# Designing a minibinder against an OsmC family protein

The target is an OsmC family protein from Alistipes, or possibly one domain of it. Its binding site is mostly helical, with a strand and a loop contributing. The binder is a 74-residue minibinder that meets the site with two helices and the loop between them.

Target sequence: MTEKVTLEIAPDGGYRILDGRTCDRMTPRELLLLAAARCAAETALMIMHKEQLTPRHFEITSSGSLTDEAAPIEPSFGSFHLVYRIECASEEEQAKAGRAVRLTQEKYCGMVRMLARIAPVTHETAVVTTQPAGA

Starting binder: SQSQEEHEAMKAMIYTLADIYYAKGDISALEELREAVRSSKEKAEREGNDYMVEKYEEVEKAIDEKIEELKAAS

Modelled complex:
């Protein structure tokens, strides 16, 4: 069984849960996934801003798969996966976004490290270039 | 409000991690989690955010109790 939380990330670092739920309607495991998505997105966005990149669209999905070998008290995660979806203005910006995601996952996001103490963490990146609509 | 949602998400995340680490008996992971909470508390203190300082102190205490319980059992 897989649990997921998807966030749309605003340029200022604010976020919206795409299914419209508030935190009081989420399970503790979903709130953990939410926090991981927030931490990863905030870190990646900070790195992108330092490189003069403001993405046109940024979504992140944090998912966790539950194992049947759960502890007697509660189910445990068998894996985590983060998907970054980022829209940029150019291929140069795509490279910066990809680098920001790699740095987030490998070095700077503490939540990724904390999740890795539980189960393997993987990620993937979908970075695309779009023409600005009203440029 | 998004601020209230952020508080509830932060608490739920930390307690969920702490419960998982406690169930695994992973004292080192609990100590790392406690250090992350302490770092966040120090930032809140520098920003004058007394509300968040109080919340991080509550969480830090809960983590301390889990660590001490595991140490006493080993």
């Amino acid at each position: 069984m897989t649990e997921k939380v998807t966030l749309e990330i605003a340029p200022d670092g604010g976020y919206r849960i795409l299914d419209g739920r508030t935190c009081d309607r989420m399970t503790p495991r979903e709130l953990l996934l939410l926090a991981a998505a927030r931490c990863a997105a905030e870190t990646a966005l900070m790195i992108m801003h330092k490189e003069q990149l403001t993405p046109r669209h940024f979504e992140i999905t944090s998912s966790g798969s539950l194992t049947d070998e759960a502890a007697p008290i509660e189910p445990s995660f068998g894996s985590f996966h983060l998907v970054y979806r980022i829209e940029c203005a150019s291929e140069e910006e795509q490279a910066k976004a990809g680098r920001a995601v790699r740095l987030t996952q490998e070095k700077y996001c503490g939540m990724v490290r904390m999740l890795a103490r539980i189960a393997p963490v993987t990620h993937e990146t979908a970075v695309v270039t779009t023409q600005p609509a009203g440029a | 409000s998004q601020s209230q949602e952020e508080h509830e998400a932060m608490k739920a995340m930390i307690y969920t991690l702490a419960d998982i680490y406690y169930a695994k008996g992973d004292i080192s992971a609990l100590e790392e989690l406690r250090e992350a909470v302490r770092s966040s508390k120090e930032k809140a203190e520098r920003e004058g955010n007394d509300y968040m300082v109080e919340k991080y102190e509550e969480v830090e205490k809960a983590i301390d109790e889990k660590i001490e319980e595991l140490k006493a059992a080993s």

The site includes the target's nonpolar L31, L32, L34, A35, M111, M114 and I118, along with Y15, C23, C39 and the positively charged R38, R113 and R117.

Every structure and binding effect described here is computed, not measured. Each round alters the current lead, meaning the best design so far, and is judged against it. Substitution positions always refer to the binder.

## Round 1: position 16

Problem: Binder T16 grazes target P28 and L32. After T to A at position 16, which is predicted to bind more tightly, the variant or the current lead?

Solution: The current lead, which stays. The variant cannot be placed reliably on the target, so its contacts are unknown. Alanine may be too short to preserve threonine's light packing.

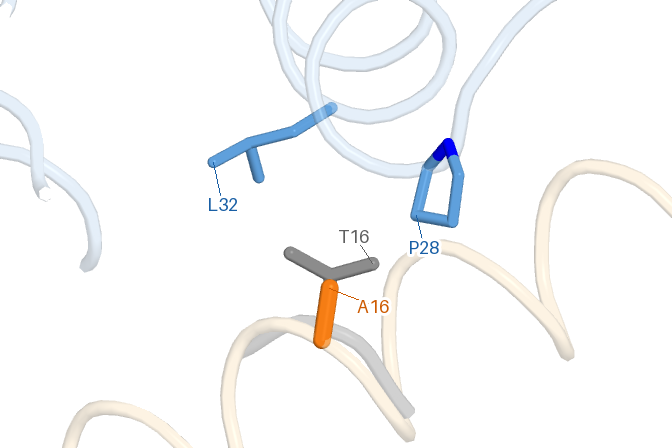
T to A at position 16 near target P28 and L32, with the old side chain gray, the new one orange and target residues blue. Throughout, dashed lines are the polar contacts of just the one model drawn; the text follows the consensus of the predictions, so the two can differ.

## Round 2: position 32

Problem: Binder E32 forms a salt bridge with target R117. Is predicted binding worse after E to W at position 32?

Solution: Yes, far worse, and E32 is retained. No dependable binding arrangement emerges. Tryptophan is bulky and uncharged, so loss of the pairing with arginine is a likely cause.

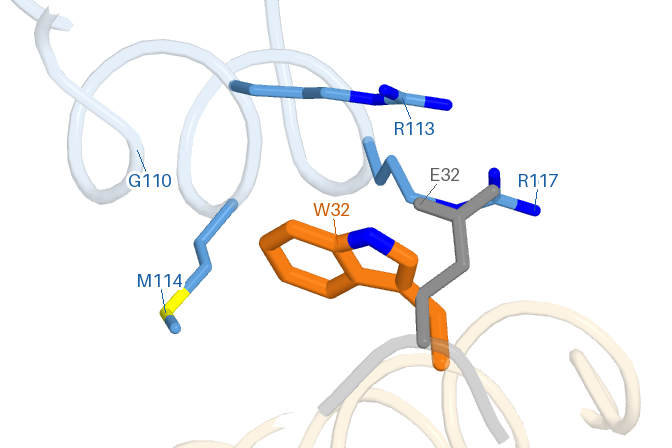
E to W at position 32, with target G110, R113, M114 and R117.

## Round 3: position 29

Problem: Binder A29 only brushes target R117. How does A to M at position 29 affect modelled binding?

Solution: Very unfavourably, so the current lead stands. The variant's placement is uncertain, but a long side chain here may crowd target R117 where binder D26 and E32 pair with it.

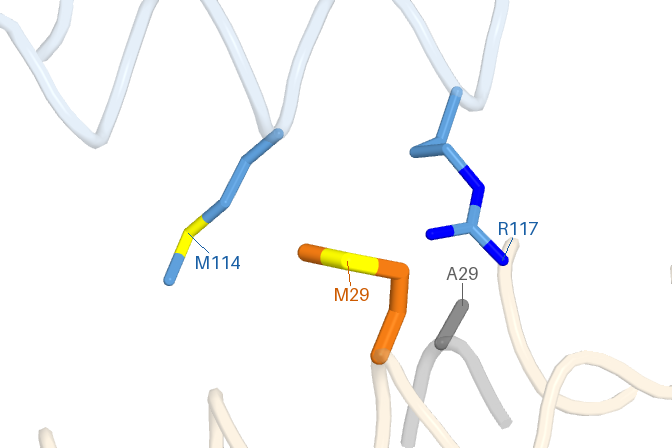
A to M at position 29, with target M114 and R117.

## Round 4: position 24

Problem: Binder K24 makes marginal contact with target R117 and I118. Is K to W at position 24 expected to help, hurt or be neutral?

Solution: It is expected to hurt badly and is dropped. The complex is too uncertain to interpret, and lysine's slight contacts do not explain so large a loss.

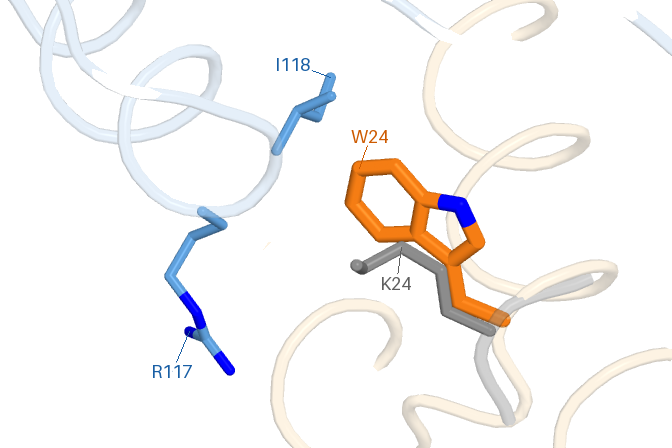
K to W at position 24, overlaid on the earlier design's pose beside target R117 and I118.

## Round 5: position 33

Problem: Binder L33 rests against target M114. True or false: L to D at position 33 weakens predicted binding.

Solution: True, by a wide margin, and L33 stays. The variant has no trustworthy bound structure. Aspartate probably removes a hydrophobic contact while placing a charge beside methionine, where shedding water is costly.

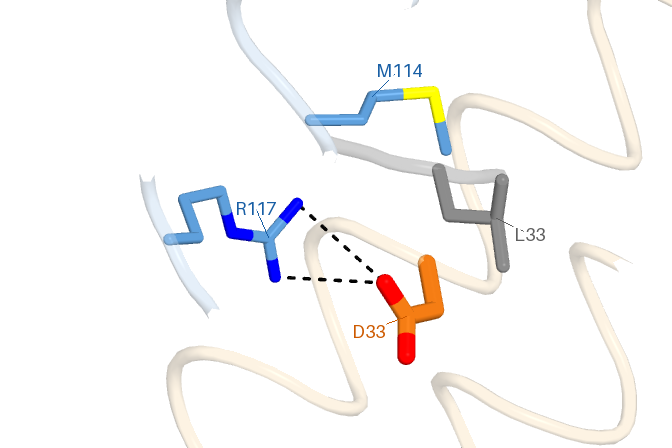
L to D at position 33, with target M114 and R117.

## Round 6: positions 13, 21 and 33

Problem: This round combines M to I at position 13, Y to D at position 21 and L to V at position 33. Binder M13 touches target L32, A35 and M111. Binder Y21 hydrogen-bonds to the backbone of target M114 and lies against R117 and I118, while binder L33 meets M114. Which design is modelled to bind more tightly?

Solution: The current lead, by far, so nothing is kept. The variant's position on the target is unresolved. Losing tyrosine's ring and hydrogen bond is a plausible cause, but the three effects cannot be separated.

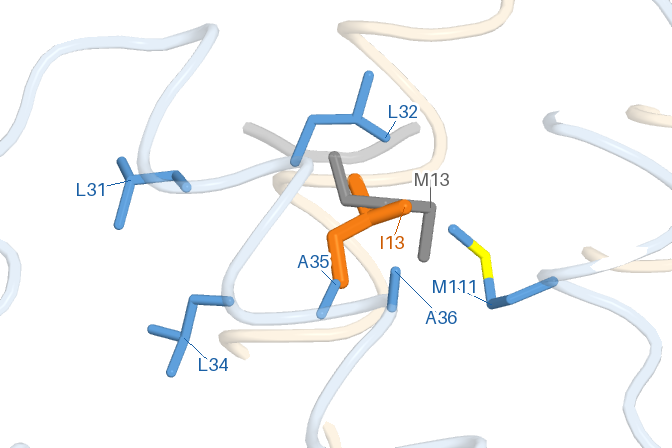
M to I at position 13, overlaid on the earlier design's pose near target L32, A35 and M111.

## Round 7: positions 8, 26 and 28

Problem: Binder E8 has no stable target contact, D26 forms a salt bridge with target R117, and binder S28 skims that arginine. Is predicted binding worse after E to K at position 8, D to Y at position 26 and S to E at position 28?

Solution: Yes, much worse, and all three are discarded. New contacts cannot be assigned with confidence. Removing the charge of D26 may matter, although this round does not isolate it.

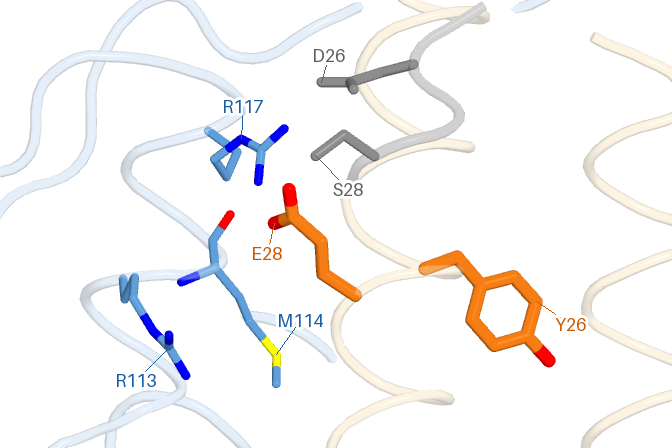
D to Y at position 26 and S to E at position 28, overlaid on the earlier design's pose near target R113, M114 and R117.

## Round 8: position 8

Problem: Binder E8 has no consistent partner on the target. What does E to Q at position 8 do to computed binding?

Solution: Essentially nothing, and the current lead stays. Q8 also lacks a partner, which suggests that the negative charge is dispensable. Binder E5 loses its contact with target C23 at no evident cost.

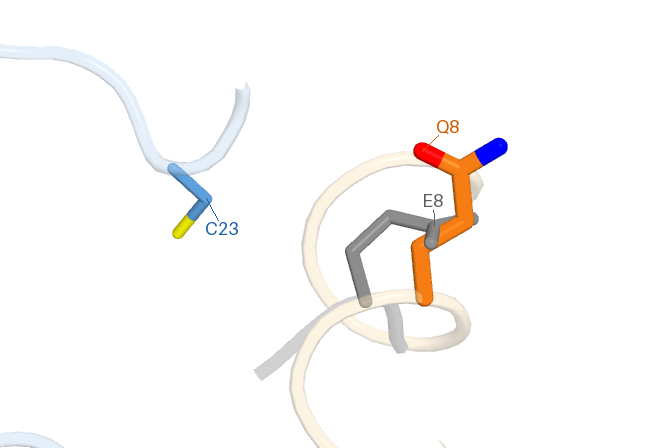
E to Q at position 8, with target C23.

## Round 9: positions 5, 26 and 36

Problem: Binder E5 touches target C23, binder D26 pairs with target R117, and binder A36 grazes target M114. Do E to I at position 5, D to L at position 26 and A to G at position 36 together help, hurt or make no difference?

Solution: They hurt predicted binding and are not kept. The bound arrangement is uncertain. Leucine cannot form the salt bridge and glycine tends to loosen helices, so either could contribute.

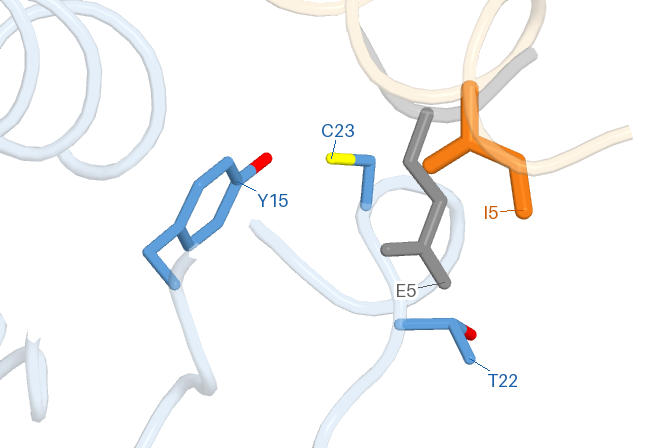
E to I at position 5, overlaid on the earlier design's pose near target Y15, T22 and C23.

## Round 10: position 13

Problem: Binder M13 sits against target L32, A35 and M111. True or false: M to A at position 13 weakens predicted binding.

Solution: False. Predicted binding becomes far stronger, and this variant is now the current lead. A13 keeps the contact with target L32, and binder E6 gains one with target Y15. Methionine may be too large for this spot, with alanine letting the first helix settle more comfortably.

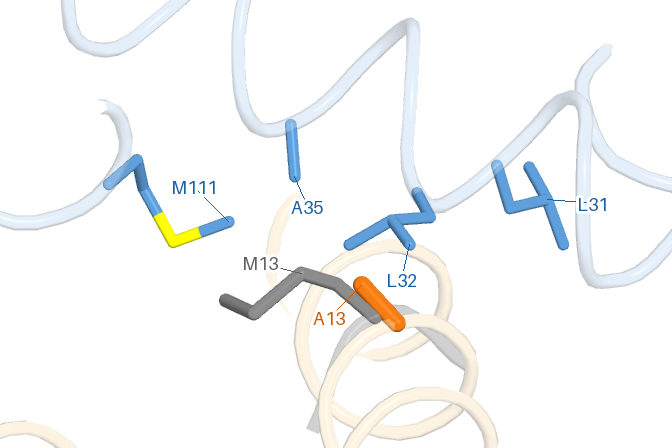
M to A at position 13, with target L31, L32, A35 and M111.

## Round 11: position 21

Problem: Binder Y21 lies against target M114, R117 and I118 and hydrogen-bonds to the M114 backbone. After Y to W at position 21, is the variant or the current lead expected to bind more tightly?

Solution: The current lead, by a large margin, so Y21 stays. W21 touches the same residues but lacks the hydrogen bond. This suggests that tyrosine's precisely placed hydroxyl matters, though the larger ring may also fit less well.

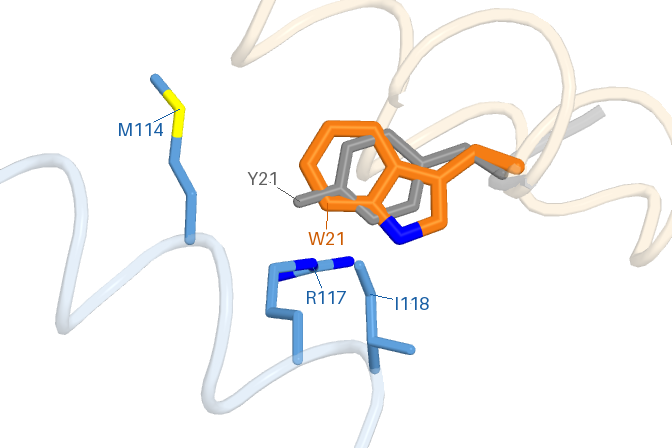
Y to W at position 21, with target M114, R117 and I118.

## Round 12: position 9

Problem: Binder A9 just reaches target C23, L31 and L34. Is modelled binding worse after A to I at position 9?

Solution: No, it is better, and I9 joins A13 in the current lead. I9 nestles against target C23, L34 and A35, while binder E6 loses its contact with target Y15. The larger hydrophobic side chain probably fills space that alanine leaves empty.

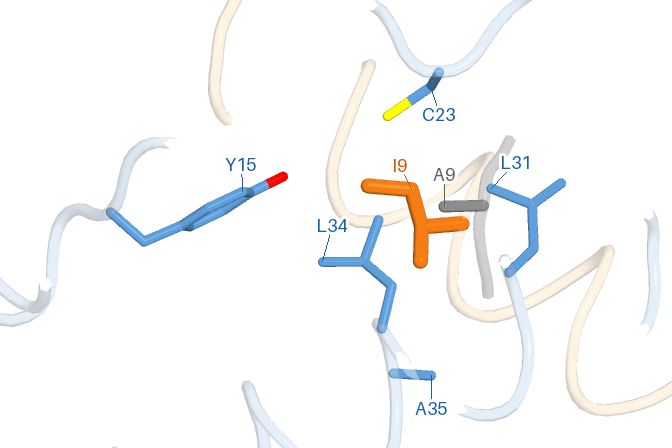
A to I at position 9, with target Y15, C23, L31, L34 and A35.

## Round 13: position 9

Problem: Binder I9 contacts target C23, L34 and A35. How does I to E at position 9 affect predicted binding?

Solution: Very unfavourably, and I9 is retained. E9 hydrogen-bonds to target Y15, touches L34 and R38, and forms a salt bridge with R38, while binder E6 loses its own bridge to that arginine. The new polar contacts apparently cannot repay the lost packing and the cost of a charge in a nonpolar patch.

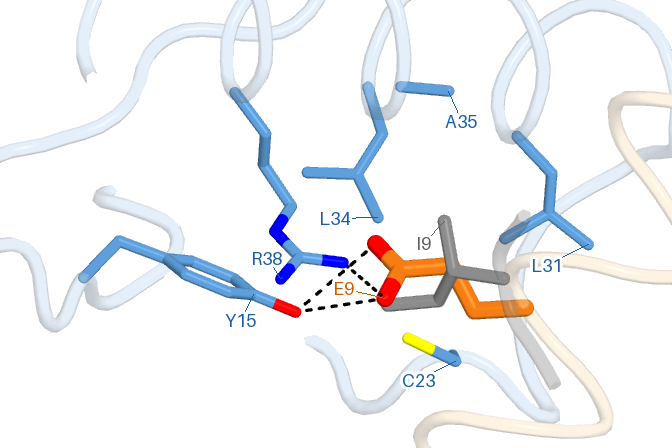
I to E at position 9, with target Y15, C23, L34, A35 and R38.

## Round 14: positions 6, 14 and 36

Problem: Binder E6 forms a salt bridge with target R38, binder I14 has no lasting target contact, and binder A36 now rests on target M114. Do E to D at position 6, I to Y at position 14 and A to M at position 36 together help, hurt or make no difference?

Solution: They help predicted binding, and all three enter the current lead. D6 keeps the salt bridge and adds a hydrogen bond to target Y15. Binder M36 spans target G110, M111 and M114, while binder Y14 finds no steady partner.

Elsewhere, binder Q2 hydrogen-bonds to the backbone of target Y15, binder M10 reaches target C39, and binder L17 shifts from target M114 to M111. Broader packing and added hydrogen bonds may both contribute, but no single substitution can be credited.

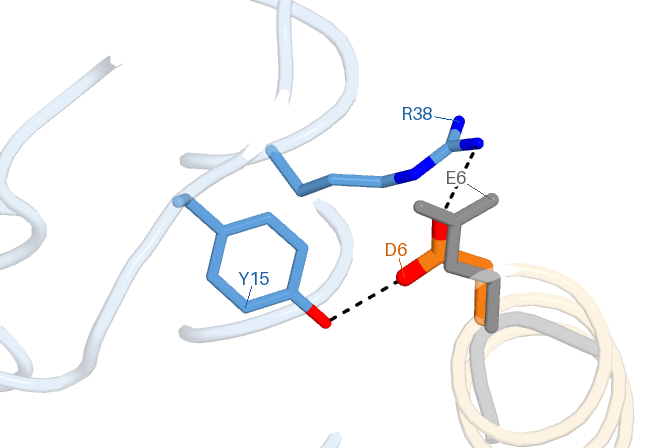
E to D at position 6, with target Y15 and R38.

## Round 15: positions 17, 28 and 36

Problem: Binder L17 touches target L32 and M111, binder S28 hydrogen-bonds to target R117, and binder M36 covers target G110, M111 and M114. True or false: combining L to W at position 17, S to W at position 28 and M to H at position 36 weakens predicted binding.

Solution: True, so the current lead stands. W17 adds contacts with target M114, L115 and I118, but W28 meets R117 without the hydrogen bond and H36 loses M111. Binder Y14 and T16 gain packing against target M111 and P28, while binder Q2, A12 and A13 lose theirs against target Y15, L31 and L32. The added bulk may shift the first helix, although the causes are entangled.

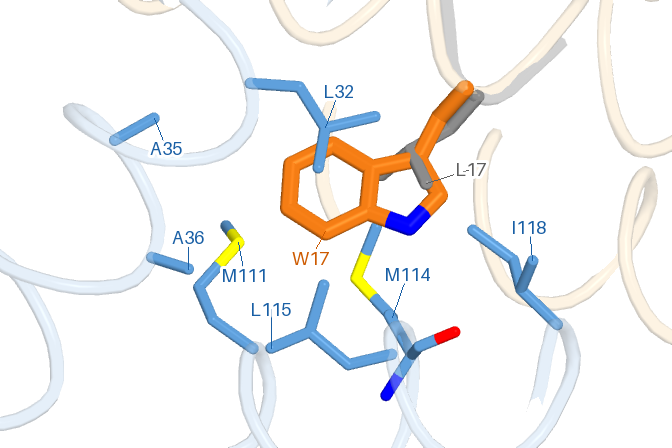
L to W at position 17, with target L32, M111, M114, L115 and I118.

## Round 16: position 43

Problem: Binder K43 has only a glancing contact with target E42. After K to Q at position 43, which design is computed to bind more tightly?

Solution: Neither. They look equivalent, and the current lead stays. Q43 makes no persistent target contact, so the lysine's charge probably contributes little.

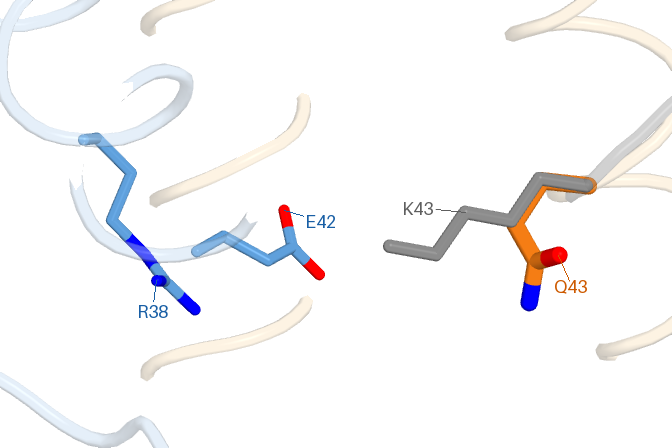
K to Q at position 43, with target R38 and E42.

## Round 17: position 6

Problem: Binder D6 hydrogen-bonds to target Y15 and forms a salt bridge with R38. Is predicted binding worse after D to W at position 6?

Solution: No, it is about the same, and D6 is retained. W6 lies against target A35, R38 and C39, while binder E5 gains a hydrogen bond to target Y15. These contacts seem to offset the polar ones that are lost.

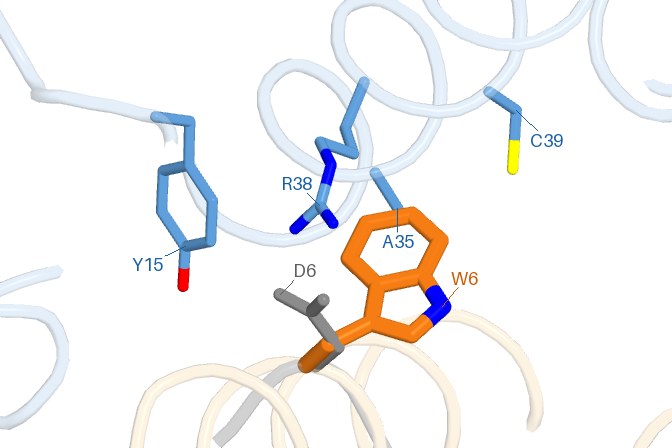
D to W at position 6, with target Y15, A35, R38 and C39.

## The final design

The best design overall comes from round 14 and is predicted to bind far better than the start. It carries E to D at position 6, A to I at position 9, M to A at position 13, I to Y at position 14 and A to M at position 36.

Final binder: SQSQEDHEIMKAAYYTLADIYYAKGDISALEELREMVRSSKEKAEREGNDYMVEKYEEVEKAIDEKIEELKAAS

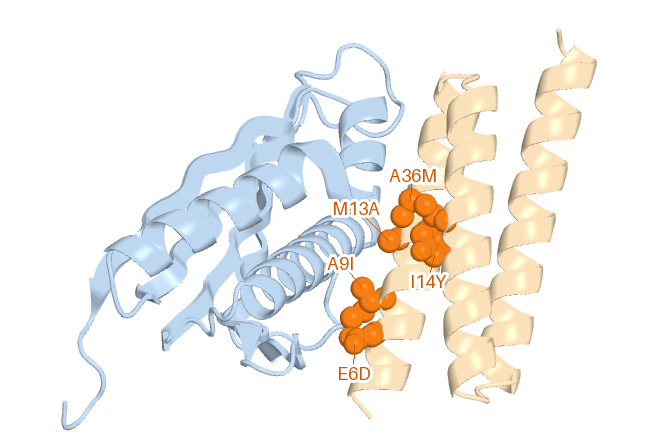
The whole final complex, with the target pale blue, the binder pale orange and the side chains that differ from the start as orange spheres.

## What does this target want from a binder?

Along the first helix, the predictions favour nonpolar side chains sized to their surroundings: isoleucine at position 9 against target C23, L34 and A35, but a small alanine at position 13 against target L32. Binder M10, L17 and I20 extend this face. At position 21 they favour tyrosine, which combines packing with a hydrogen bond to the backbone of target M114.

Around target R117, the favoured design has acidic residues at positions 26 and 32 and a hydrogen-bonding serine at 28. Over target M114, it has hydrophobic leucine at 33 and methionine at 36. The evidence for positions 26, 28 and 36 comes only from combined substitutions. Position 6 accepts either aspartate or tryptophan, and positions 8 and 43 tolerate glutamine.

The predictions argue against negative charge at positions 9 and 33, methionine at 13 and 29, tryptophan at 21, 24 and 32, and trimming T16 to alanine. A side chain that touches more of the target is not necessarily preferred, so each substitution is best judged by its effect on the whole interface.